The target was a DUF2218 domain-containing protein from Rhodobacterales: MKKTGKAKMLVANPSQDDTSRTETKFRSVRAAGYLATMANHFSRKIEVTEVEGALHLQFICGLAVLRVSENTLHIRIEGPSKEEMQQTCQVVESHLLRFAFREEPEPPVWCDL

The starting antibody Fv, numbered sequentially along each chain, was: VH: QVQLQESGPGLVKPSETLSLTCTVSGFSLDDDEVHWVRQAPGKGLEWLGVIDPDGFTDYNTPFTSRLTISVDTSKNQFSLKLSSVTAADTAVYYCAREDWDLLEHWGQGTLVTVSS VL: EIVLTQSPDFQSVTPKEKVTITCRASQSIYYFIHWYQQKPDQSPKLLIKHAKFLNSGIPSRFSGSGSGTDFTLTINSLEAEDAATYYCQQNLRRRYTFGQGTKLEIK

Here is the predicted structure of the unmutated complex.
């Protein structure tokens, strides 16, 4: 369903108390390259926009916000439920690890907000 | 509806190159990664490699010197070439489309027998 | 190299019983494990995503659990159509691997 047409879903977020959020940092001198690769890859599948220096990836189940600062890729994931946030996180994390394979990375540590 | 169909010769002689195509419909070749997986008779699944929408590939370690995966967007086809085959390469070969990071859509598979 | 070892290799089972299949990874793969069902002469079918999430259209008698190195697929109240070979598969990074398979047959 999610990938059979480039479906867009705007996440209705009535308040921060109803939205599940998590974030992480991934340190690499190649962080800017990974951001660009993420943008290029997902732009084929979902709405990808840049807002105030951050890349917004609008998945059907949630939103991912990515930013690079000082060789660090900052990632925030949010969704209307914990399960949907986790599903979005899993897709973003699996692709980051795939793109960064030459560094043999460990998954970054996520901090639920 | 996503569909994948493998095709190629059923019989390949030892030392020759096995060449298969995977014809896809119901999605754009630009949208998703395509993987190749094989299964020797009576054995388990073995991942061979992947090609992403930009044409970049990655191969399972034992196959890096013999395997080539490619895409021809004008024909909606993915190709697999495995050189210097032996009887150990006899298997059913599958192509599969990645749905996000998951192998959700599989072709029906094609049996390739390596025999004199 | 990440090796997945399933247990058991083979099990003869009775309908309506609970069946448990395990998958052990040679190193932590966190939640990057997925379960497939393959019936005779068919392509593999995705059952469980990311350790515990049921794929669309899969009966609720299937469930998955575990994290790190030890994972379990459970079939609660087995049905005759569940006779198949089951595989775990990991995708922690780019190189995917499959477990060797667990074949279930109906008594």
């Amino acid at each position: 369903m999610k990938k059979t047409g480039k479906a867009k879903m705007l996440v209705a977020n009535p308040s921060q108390d109803d939205t599940s959020r998590t974030e992480t940092k991934f340190r690499s001198v190649r962080a800017a390259g990974y951001l660009a690769t993420m943008a290029n890859h997902f732009s084929r599948k979902i709405e990808v926009t840049e807002v105030e220096g951050a890349l917004h990836l609008q998945f059907i189940c949630g939103l991912a916000v990515l930013r690079v600062s000082e060789n660090t890729l900052h990632i925030r994931i949010e969704g209307p439920s914990k399960e949907e946030m986790q599903q979005t996180c899993q897709v973003v994390e699996s692709h980051l690890l795939r793109f960064a394979f030459r560094e043999e990375p460990e998954p970054p540590v996520w901090c639920d907000l | 509806q996503v569909q994948l169909q493998e095709s190629g010769p059923g019989l390949v002689k030892p030392s020759e190159t096995l060449s298969l195509t995977c014809t896809v419909s119901g999605f754009s070749l630009d949208d998703d990664e395509v993987h190749w997986v094989r299964q020797a008779p009576g054995k388990g699944l073995e991942w061979l490699g992947v090609i992403d929408p930009d044409g970049f590939t990655d191969y399972n370690t034992p196959f890096t010197s013999r395997l080539t995966i490619s895409v021809d967007t004008s024909k909606n086809q993915f190709s697999l070439k495995l050189s210097s085959v032996t009887a150990a390469d006899t298997a059913v070969y599958y192509c599969a489309r990645e749905d996000w990071d998951l192998l959700e859509h599989w072709g029906q598979g094609t049996l390739v027998t390596v025999s004199s | 190299e990440i090796v997945l070892t399933q247990s058991p290799d083979f099990q003869s089972v009775t309908p309506k019983e609970k069946v448990t299949i395990t998958c052990r990874a040679s190193q932590s793969i966190y939640y990057f494990i997925h379960w497939y069902q393959q019936k005779p002469d068919q392509s593999p079918k995705l059952l469980i995503k990311h350790a515990k999430f049921l794929n669309s259209g899969i009966p609720s008698r299937f469930s998955g659990s575990g994290s790190g190195t030890d994972f379990t697929l459970t079939i609660n109240s087995l049905e005759a159509e569940d006779a198949a070979t089951y595989y775990c598969q990991q995708n922690l990074r780019r190189r995917y691997t499959f477990g060797q398979g667990t074949k279930l047959e109906i008594k």

All structures and outcomes here were predicted by computation, and none was checked by experiment.

In round 1, with heavy-chain D30G and light-chain Y31F, predicted affinity fell far below that of the starting design, the initial reference. Heavy-chain Asp30 had only grazed target Arg44, while light-chain Tyr31 had packed against target Gln90 and Glu93 and hydrogen-bonded to the latter. Phenylalanine lacks the hydroxyl for that bond and glycine loosens a backbone, but no reliable pose emerged to show whether either mattered.

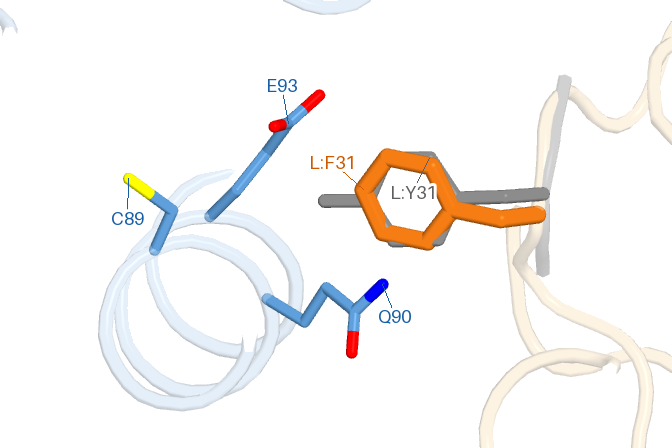
Light-chain Y31F, with the old side chain in gray, the new one in orange and target Cys89, Gln90 and Glu93 in blue. Only one of the repeated predictions is pictured each time, with dashes for its possible hydrogen bonds; only those that persist from model to model count as bonds in the text.

In round 2, heavy-chain E33H with light-chain F53Q and L92V was predicted to be strongly unfavorable for binding. Heavy-chain Glu33 had formed a salt bridge with target Arg98. Light-chain Phe53 had lain along target Glu83, Gln87 and Gln90, and light-chain Leu92 against target Pro107. Giving up a charge and two larger packing surfaces together may have been too costly, though the variant could not be placed with confidence.

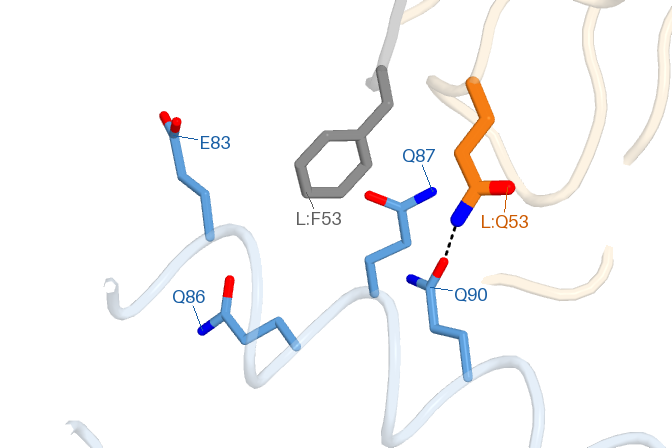
Light-chain F53Q beside target Glu83, Gln86, Gln87 and Gln90.

After heavy-chain D30W in round 3, the binder showed rough parity in predicted affinity with the reference, which was retained. Tryptophan only brushed target Arg44, as aspartate had, suggesting that this CDR-H1 position lay too far out for a large ring to help.

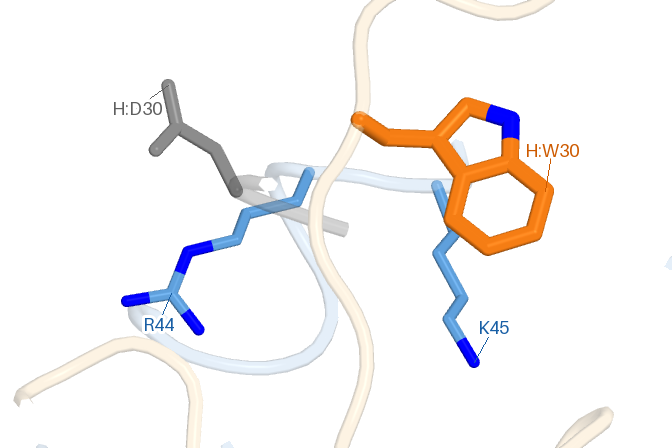
Heavy-chain D30W near target Arg44 and Lys45, with the old binder laid onto the new pose.

Applied to the reference in round 4, heavy-chain E98D and W100L with light-chain Y31R strongly disfavored predicted binding. Heavy-chain Trp100 in CDR-H3 had rested against target Phe42, Lys45, Ile46, Phe59 and Val91, a largely hydrophobic patch that leucine would probably cover less well. The other substitutions shortened the acid that paired with target Arg98 and replaced the ring on target Gln90 and Glu93. With no dependable pose, the loss could not be assigned to any one of them.

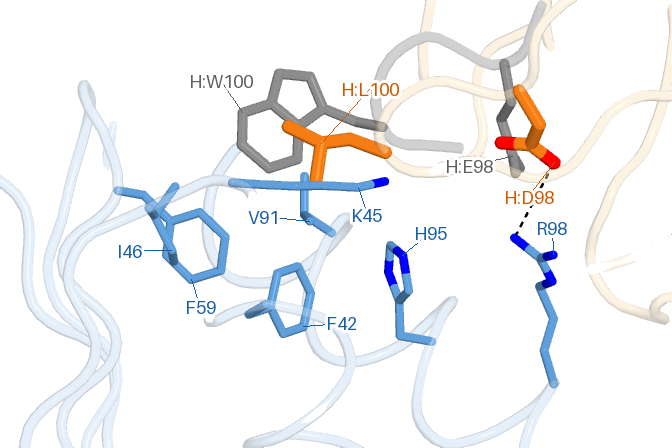
Heavy-chain W100L and E98D among target Phe42, Lys45, Ile46, Phe59, Val91, His95 and Arg98.

In round 5, the modelled effect of heavy-chain E98N and D101E on binding was favorable, and this design became the reference. Heavy-chain position 98 gave up its salt bridge to target Arg98. Heavy-chain Asp101 had touched and hydrogen-bonded to target Ser94, whereas the longer glutamate packed against target Ser94, His95 and Arg98 and took over the bridge. The pose shifted, pairing heavy-chain Asp99 with target Lys45 and costing light-chain His50 and Tyr96 their hydrogen bonds to the target, so the gain may have reflected the whole rearrangement.

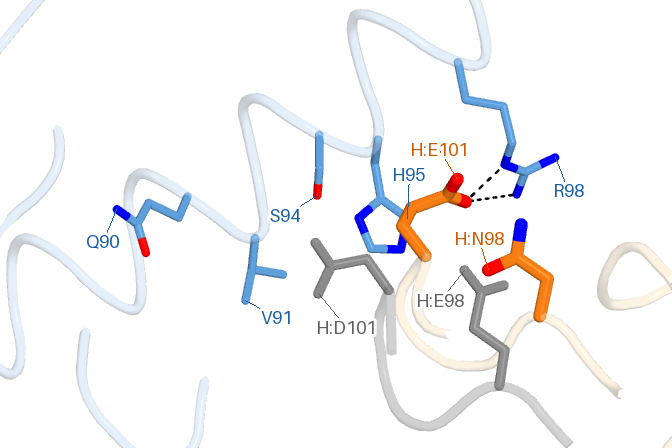
Heavy-chain D101E and E98N with target Gln90, Val91, Ser94, His95 and Arg98.

With heavy-chain F56Y and light-chain L92Y in round 6, predicted affinity fell sharply. Heavy-chain Tyr56 lay against target Phe101 and Arg102, where phenylalanine had only skimmed the arginine, and light-chain Tyr92 kept leucine's contact with target Pro107. Elsewhere, heavy-chain Trp100 traded target Phe42 for His41, and heavy-chain Asp99 lost its bridge to target Lys45. The added bulk may have unsettled CDR-H3 by more than the new contacts could repay.

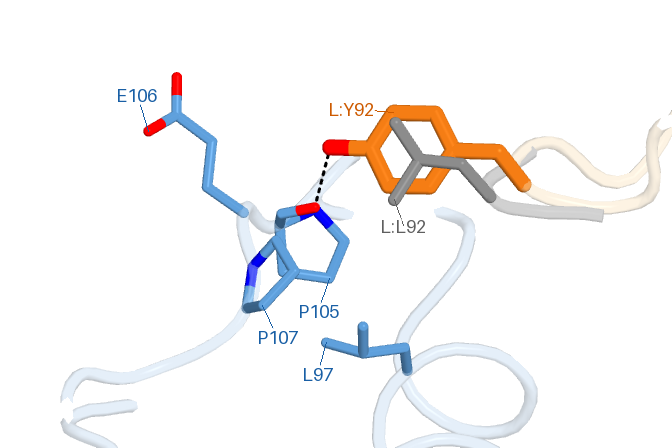
Light-chain L92Y beside target Leu97, Pro105, Glu106 and Pro107.

In round 7, light-chain K52R was computed to be unfavorable for binding. Lysine at this CDR-L2 position had hydrogen-bonded to target Gln86. Arginine kept that bond and added a salt bridge to target Glu83, so the contacts did not explain the decline.

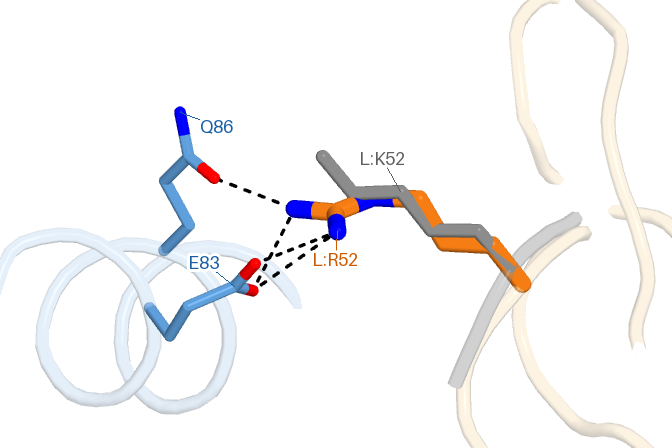
Light-chain K52R with target Glu83 and Gln86.

After heavy-chain E33P and F56D and light-chain Y31R in round 8, the binder showed a large loss in predicted affinity relative to the reference. Neither new heavy-chain residue held a steady target contact, so the packing and salt bridge between heavy-chain Glu33 and target Arg98 were gone. Light-chain Arg31 paired with target Glu93 but gave up the tyrosine's packing. Removing an acid from target Arg98 without a replacement was one plausible cause.

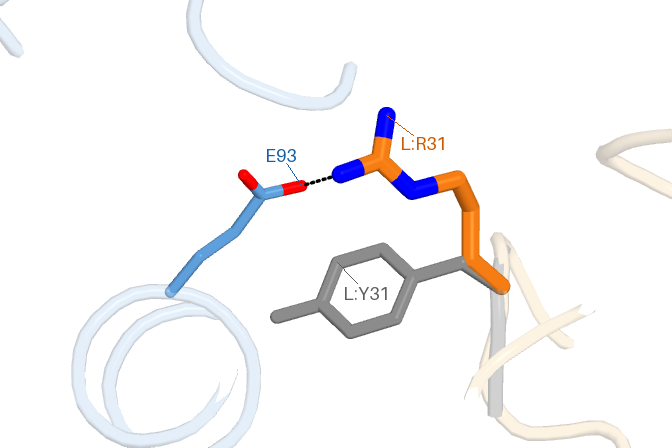
Light-chain Y31R and target Glu93, with the old binder laid onto the new pose.

Applied to the reference in round 9, heavy-chain F56L and light-chain R93I strongly disfavored modelled binding. Light-chain Arg93 had hydrogen-bonded to the backbone of target Pro105. Isoleucine, whose side chain cannot do so, settled against target Phe101, and heavy-chain Leu56 lost the faint contact with target Arg102. The pose moved and heavy-chain salt bridges to target Arg44 and Lys45 broke, suggesting that one or both original residues had helped to orient the Fv.

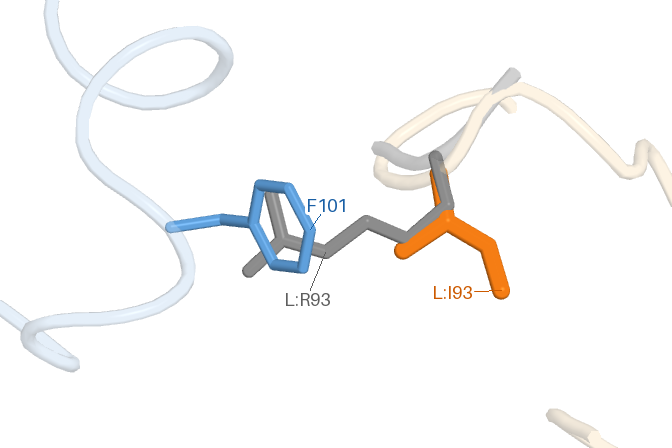
Light-chain R93I and target Phe101, with the old binder laid onto the new pose.

In round 10, the predicted effect of heavy-chain E101N on binding was favorable, making this design the reference. Glutamate had packed along target Ser94, His95 and Arg98 and formed a salt bridge with the arginine. Asparagine stayed against target His95 and hydrogen-bonded to both target Arg98 and the backbone of target Ser94. An amide can donate as well as accept hydrogen bonds, which probably suited this spot better than a charge did. Light-chain Arg93 also gained a bond to the backbone of target Glu104.

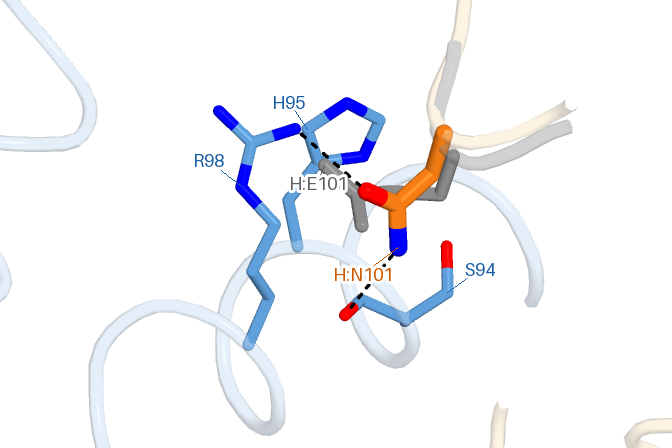
Heavy-chain E101N with target Ser94, His95 and Arg98.

With heavy-chain E33P and P53E and light-chain F32H in round 11, predicted affinity rose, and all three entered the reference. Heavy-chain Pro33 still lay against target Arg98 but could not form the salt bridge. Heavy-chain Glu53, replacing a proline that by then made no stable contact, supplied that bridge and hydrogen-bonded to target His41, while heavy-chain Asp32 switched from target Arg98 to Lys45. Light-chain His32 kept the old ring's packing on target Glu93, Ser94 and Leu97, though not Pro107, and added a hydrogen bond to the glutamate. The relocated acid may explain why E33P fared differently than in round 8, although no substitution was tested alone.

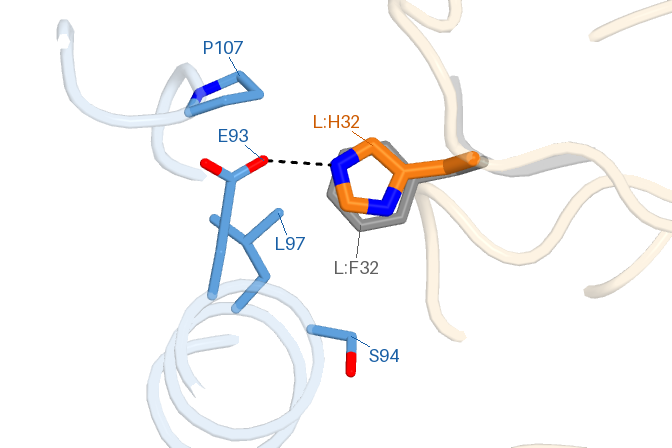
Light-chain F32H beside target Glu93, Ser94, Leu97 and Pro107.

In round 12, heavy-chain S28T and D30Y were predicted to be neutral for binding and were not kept. Neither serine nor threonine engaged the target from position 28, and tyrosine lost the aspartate's glancing contact with target Arg44. Both positions appeared peripheral.

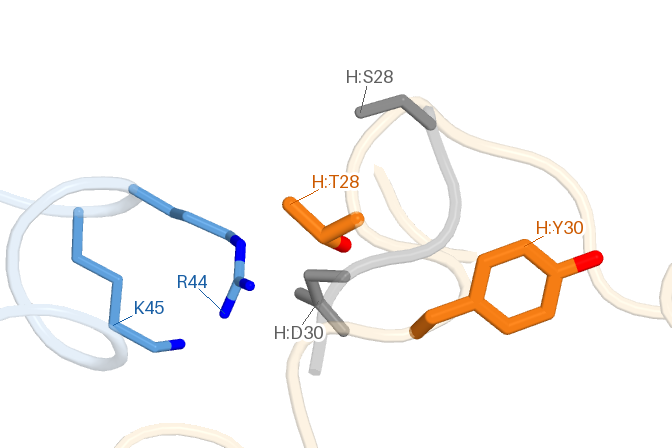
Heavy-chain D30Y and S28T, shown with target Arg44 and Lys45.

After light-chain H50S in round 13, computed affinity was about level with the reference, which stood. Histidine had packed against target Gln90. Serine kept that contact and added a hydrogen bond, perhaps just making up for its smaller surface.

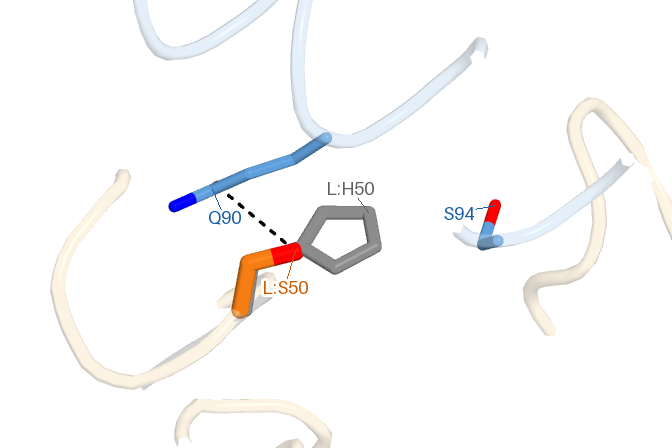
Light-chain H50S near target Gln90 and Ser94.

Applied to the reference in round 14, light-chain Y31M was binding-neutral in the prediction and was not adopted. Methionine stayed against target Gln90 but lost the tyrosine's packing and hydrogen bond with target Glu93. Those contacts seemed dispensable here, possibly because light-chain His32 also bonded to that glutamate.

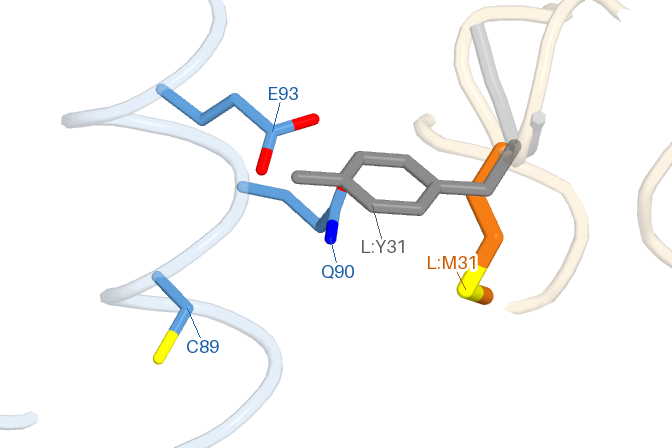
Light-chain Y31M with target Cys89, Gln90 and Glu93.

In round 15, the modelled effect of light-chain Y30A on binding was neutral, leaving the reference unchanged. Tyrosine had hydrogen-bonded to target Glu106 and rested on target Pro107. Alanine kept only the proline contact, implying that the ring and its hydroxyl added little at this target loop.

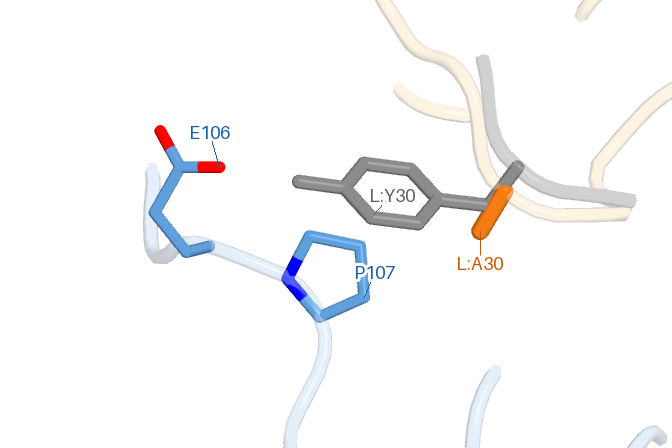
Light-chain Y30A beside target Glu106 and Pro107.

With heavy-chain D30S and light-chain Y31S and R94L in round 16, predicted affinity stayed about where it was, and the reference was retained. Heavy-chain Ser30 grazed target Arg44 as aspartate had. Light-chain Ser31 lost target Glu93 and scarcely reached target Gln90. Light-chain Leu94 lay against target Phe101 just as arginine had, suggesting that this contact needed a nonpolar surface more than a charge.

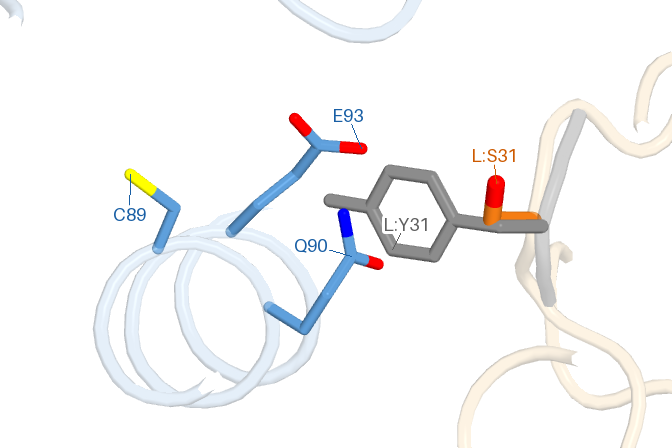
Light-chain Y31S with target Cys89, Gln90 and Glu93.

After light-chain H32Y in round 17, the binder showed parity in predicted affinity with the reference, and histidine was kept. Tyrosine no longer packed against target Glu93 but preserved the hydrogen bond to it and the contacts with target Ser94 and Leu97. Either polar ring appeared to serve.

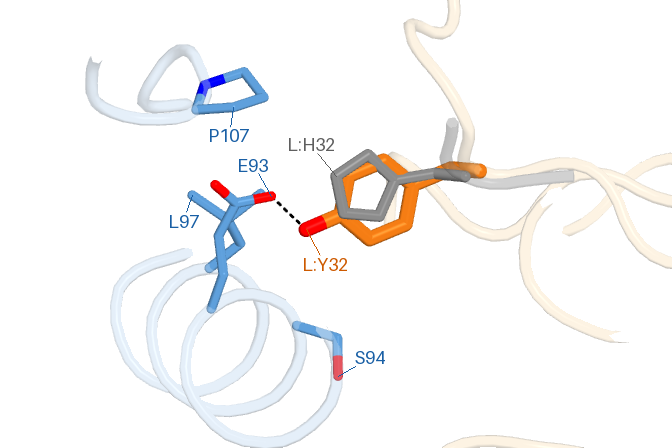
Light-chain H32Y beside target Glu93, Ser94, Leu97 and Pro107.

In round 18, heavy-chain F56E with light-chain I33L and N55V left expected affinity on a par with the reference and was not carried forward. Heavy-chain Glu56 formed a salt bridge with target Arg102, which phenylalanine had hardly reached. Neither light-chain position engaged the target before or after, though light-chain His32 lost its contact with target Leu97. The new bridge may have been worth little, or been offset by that loss.

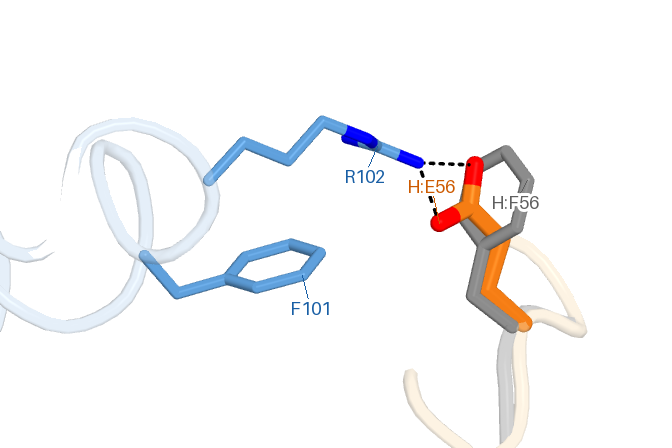
Heavy-chain F56E with target Phe101 and Arg102.

The best design was the one from round 11, which had a confidently modelled interface and was predicted to bind far better than the start. It carried heavy-chain E33P, P53E, E98N and D101N (by way of glutamate), plus light-chain F32H.

Its sequence was: VH: QVQLQESGPGLVKPSETLSLTCTVSGFSLDDDPVHWVRQAPGKGLEWLGVIDEDGFTDYNTPFTSRLTISVDTSKNQFSLKLSSVTAADTAVYYCARNDWNLLEHWGQGTLVTVSS VL: EIVLTQSPDFQSVTPKEKVTITCRASQSIYYHIHWYQQKPDQSPKLLIKHAKFLNSGIPSRFSGSGSGTDFTLTINSLEAEDAATYYCQQNLRRRYTFGQGTKLEIK

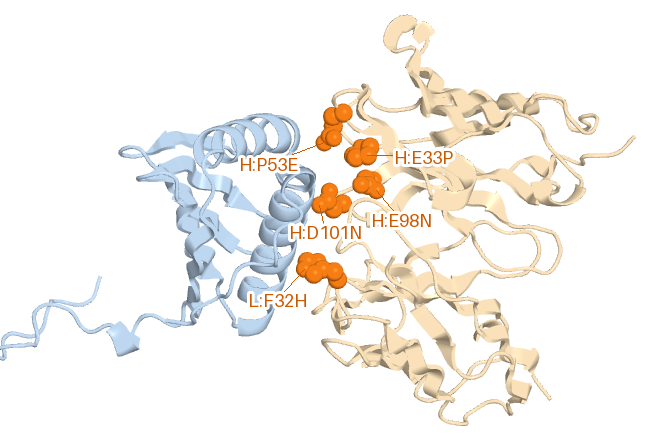
The whole final complex, with the target in pale blue, the binder in pale orange and the side chains that differ from the start as orange spheres.

On the heavy chain, the predictions favored a large aromatic at position 100, against target Phe42, Lys45, Phe59 and Val91, although the tryptophan was only ever replaced alongside other substitutions. Acids at heavy-chain positions 32 and 99 paired with target Lys45. Every improvement reorganized the contacts around target Arg98, which was best served by glutamate at heavy-chain position 53, packing from position 33 and an amide at position 101. Asparagine in place of glutamate at 101 was the only gain traced to a single substitution.

On the light chain, the favored designs had a hydrogen-bonding ring at position 32 facing target Glu93. They also kept light-chain Lys52 at target Gln86, Phe53 along the same helix, Leu92 on target Pro107 and Arg93 bonded to the backbone of target Pro105, though the last three were never varied alone. Light-chain positions 30, 31, 50 and 94 accepted smaller side chains in the best design without predicted gain or loss.

The predictions argued against removing heavy-chain Glu33 without giving target Arg98 a replacement acid, against arginine at light-chain position 52, and against combinations that shrank heavy-chain Trp100 or drew it off target Phe42. They gave no reward for extra salt bridges to target Glu83 or Arg102.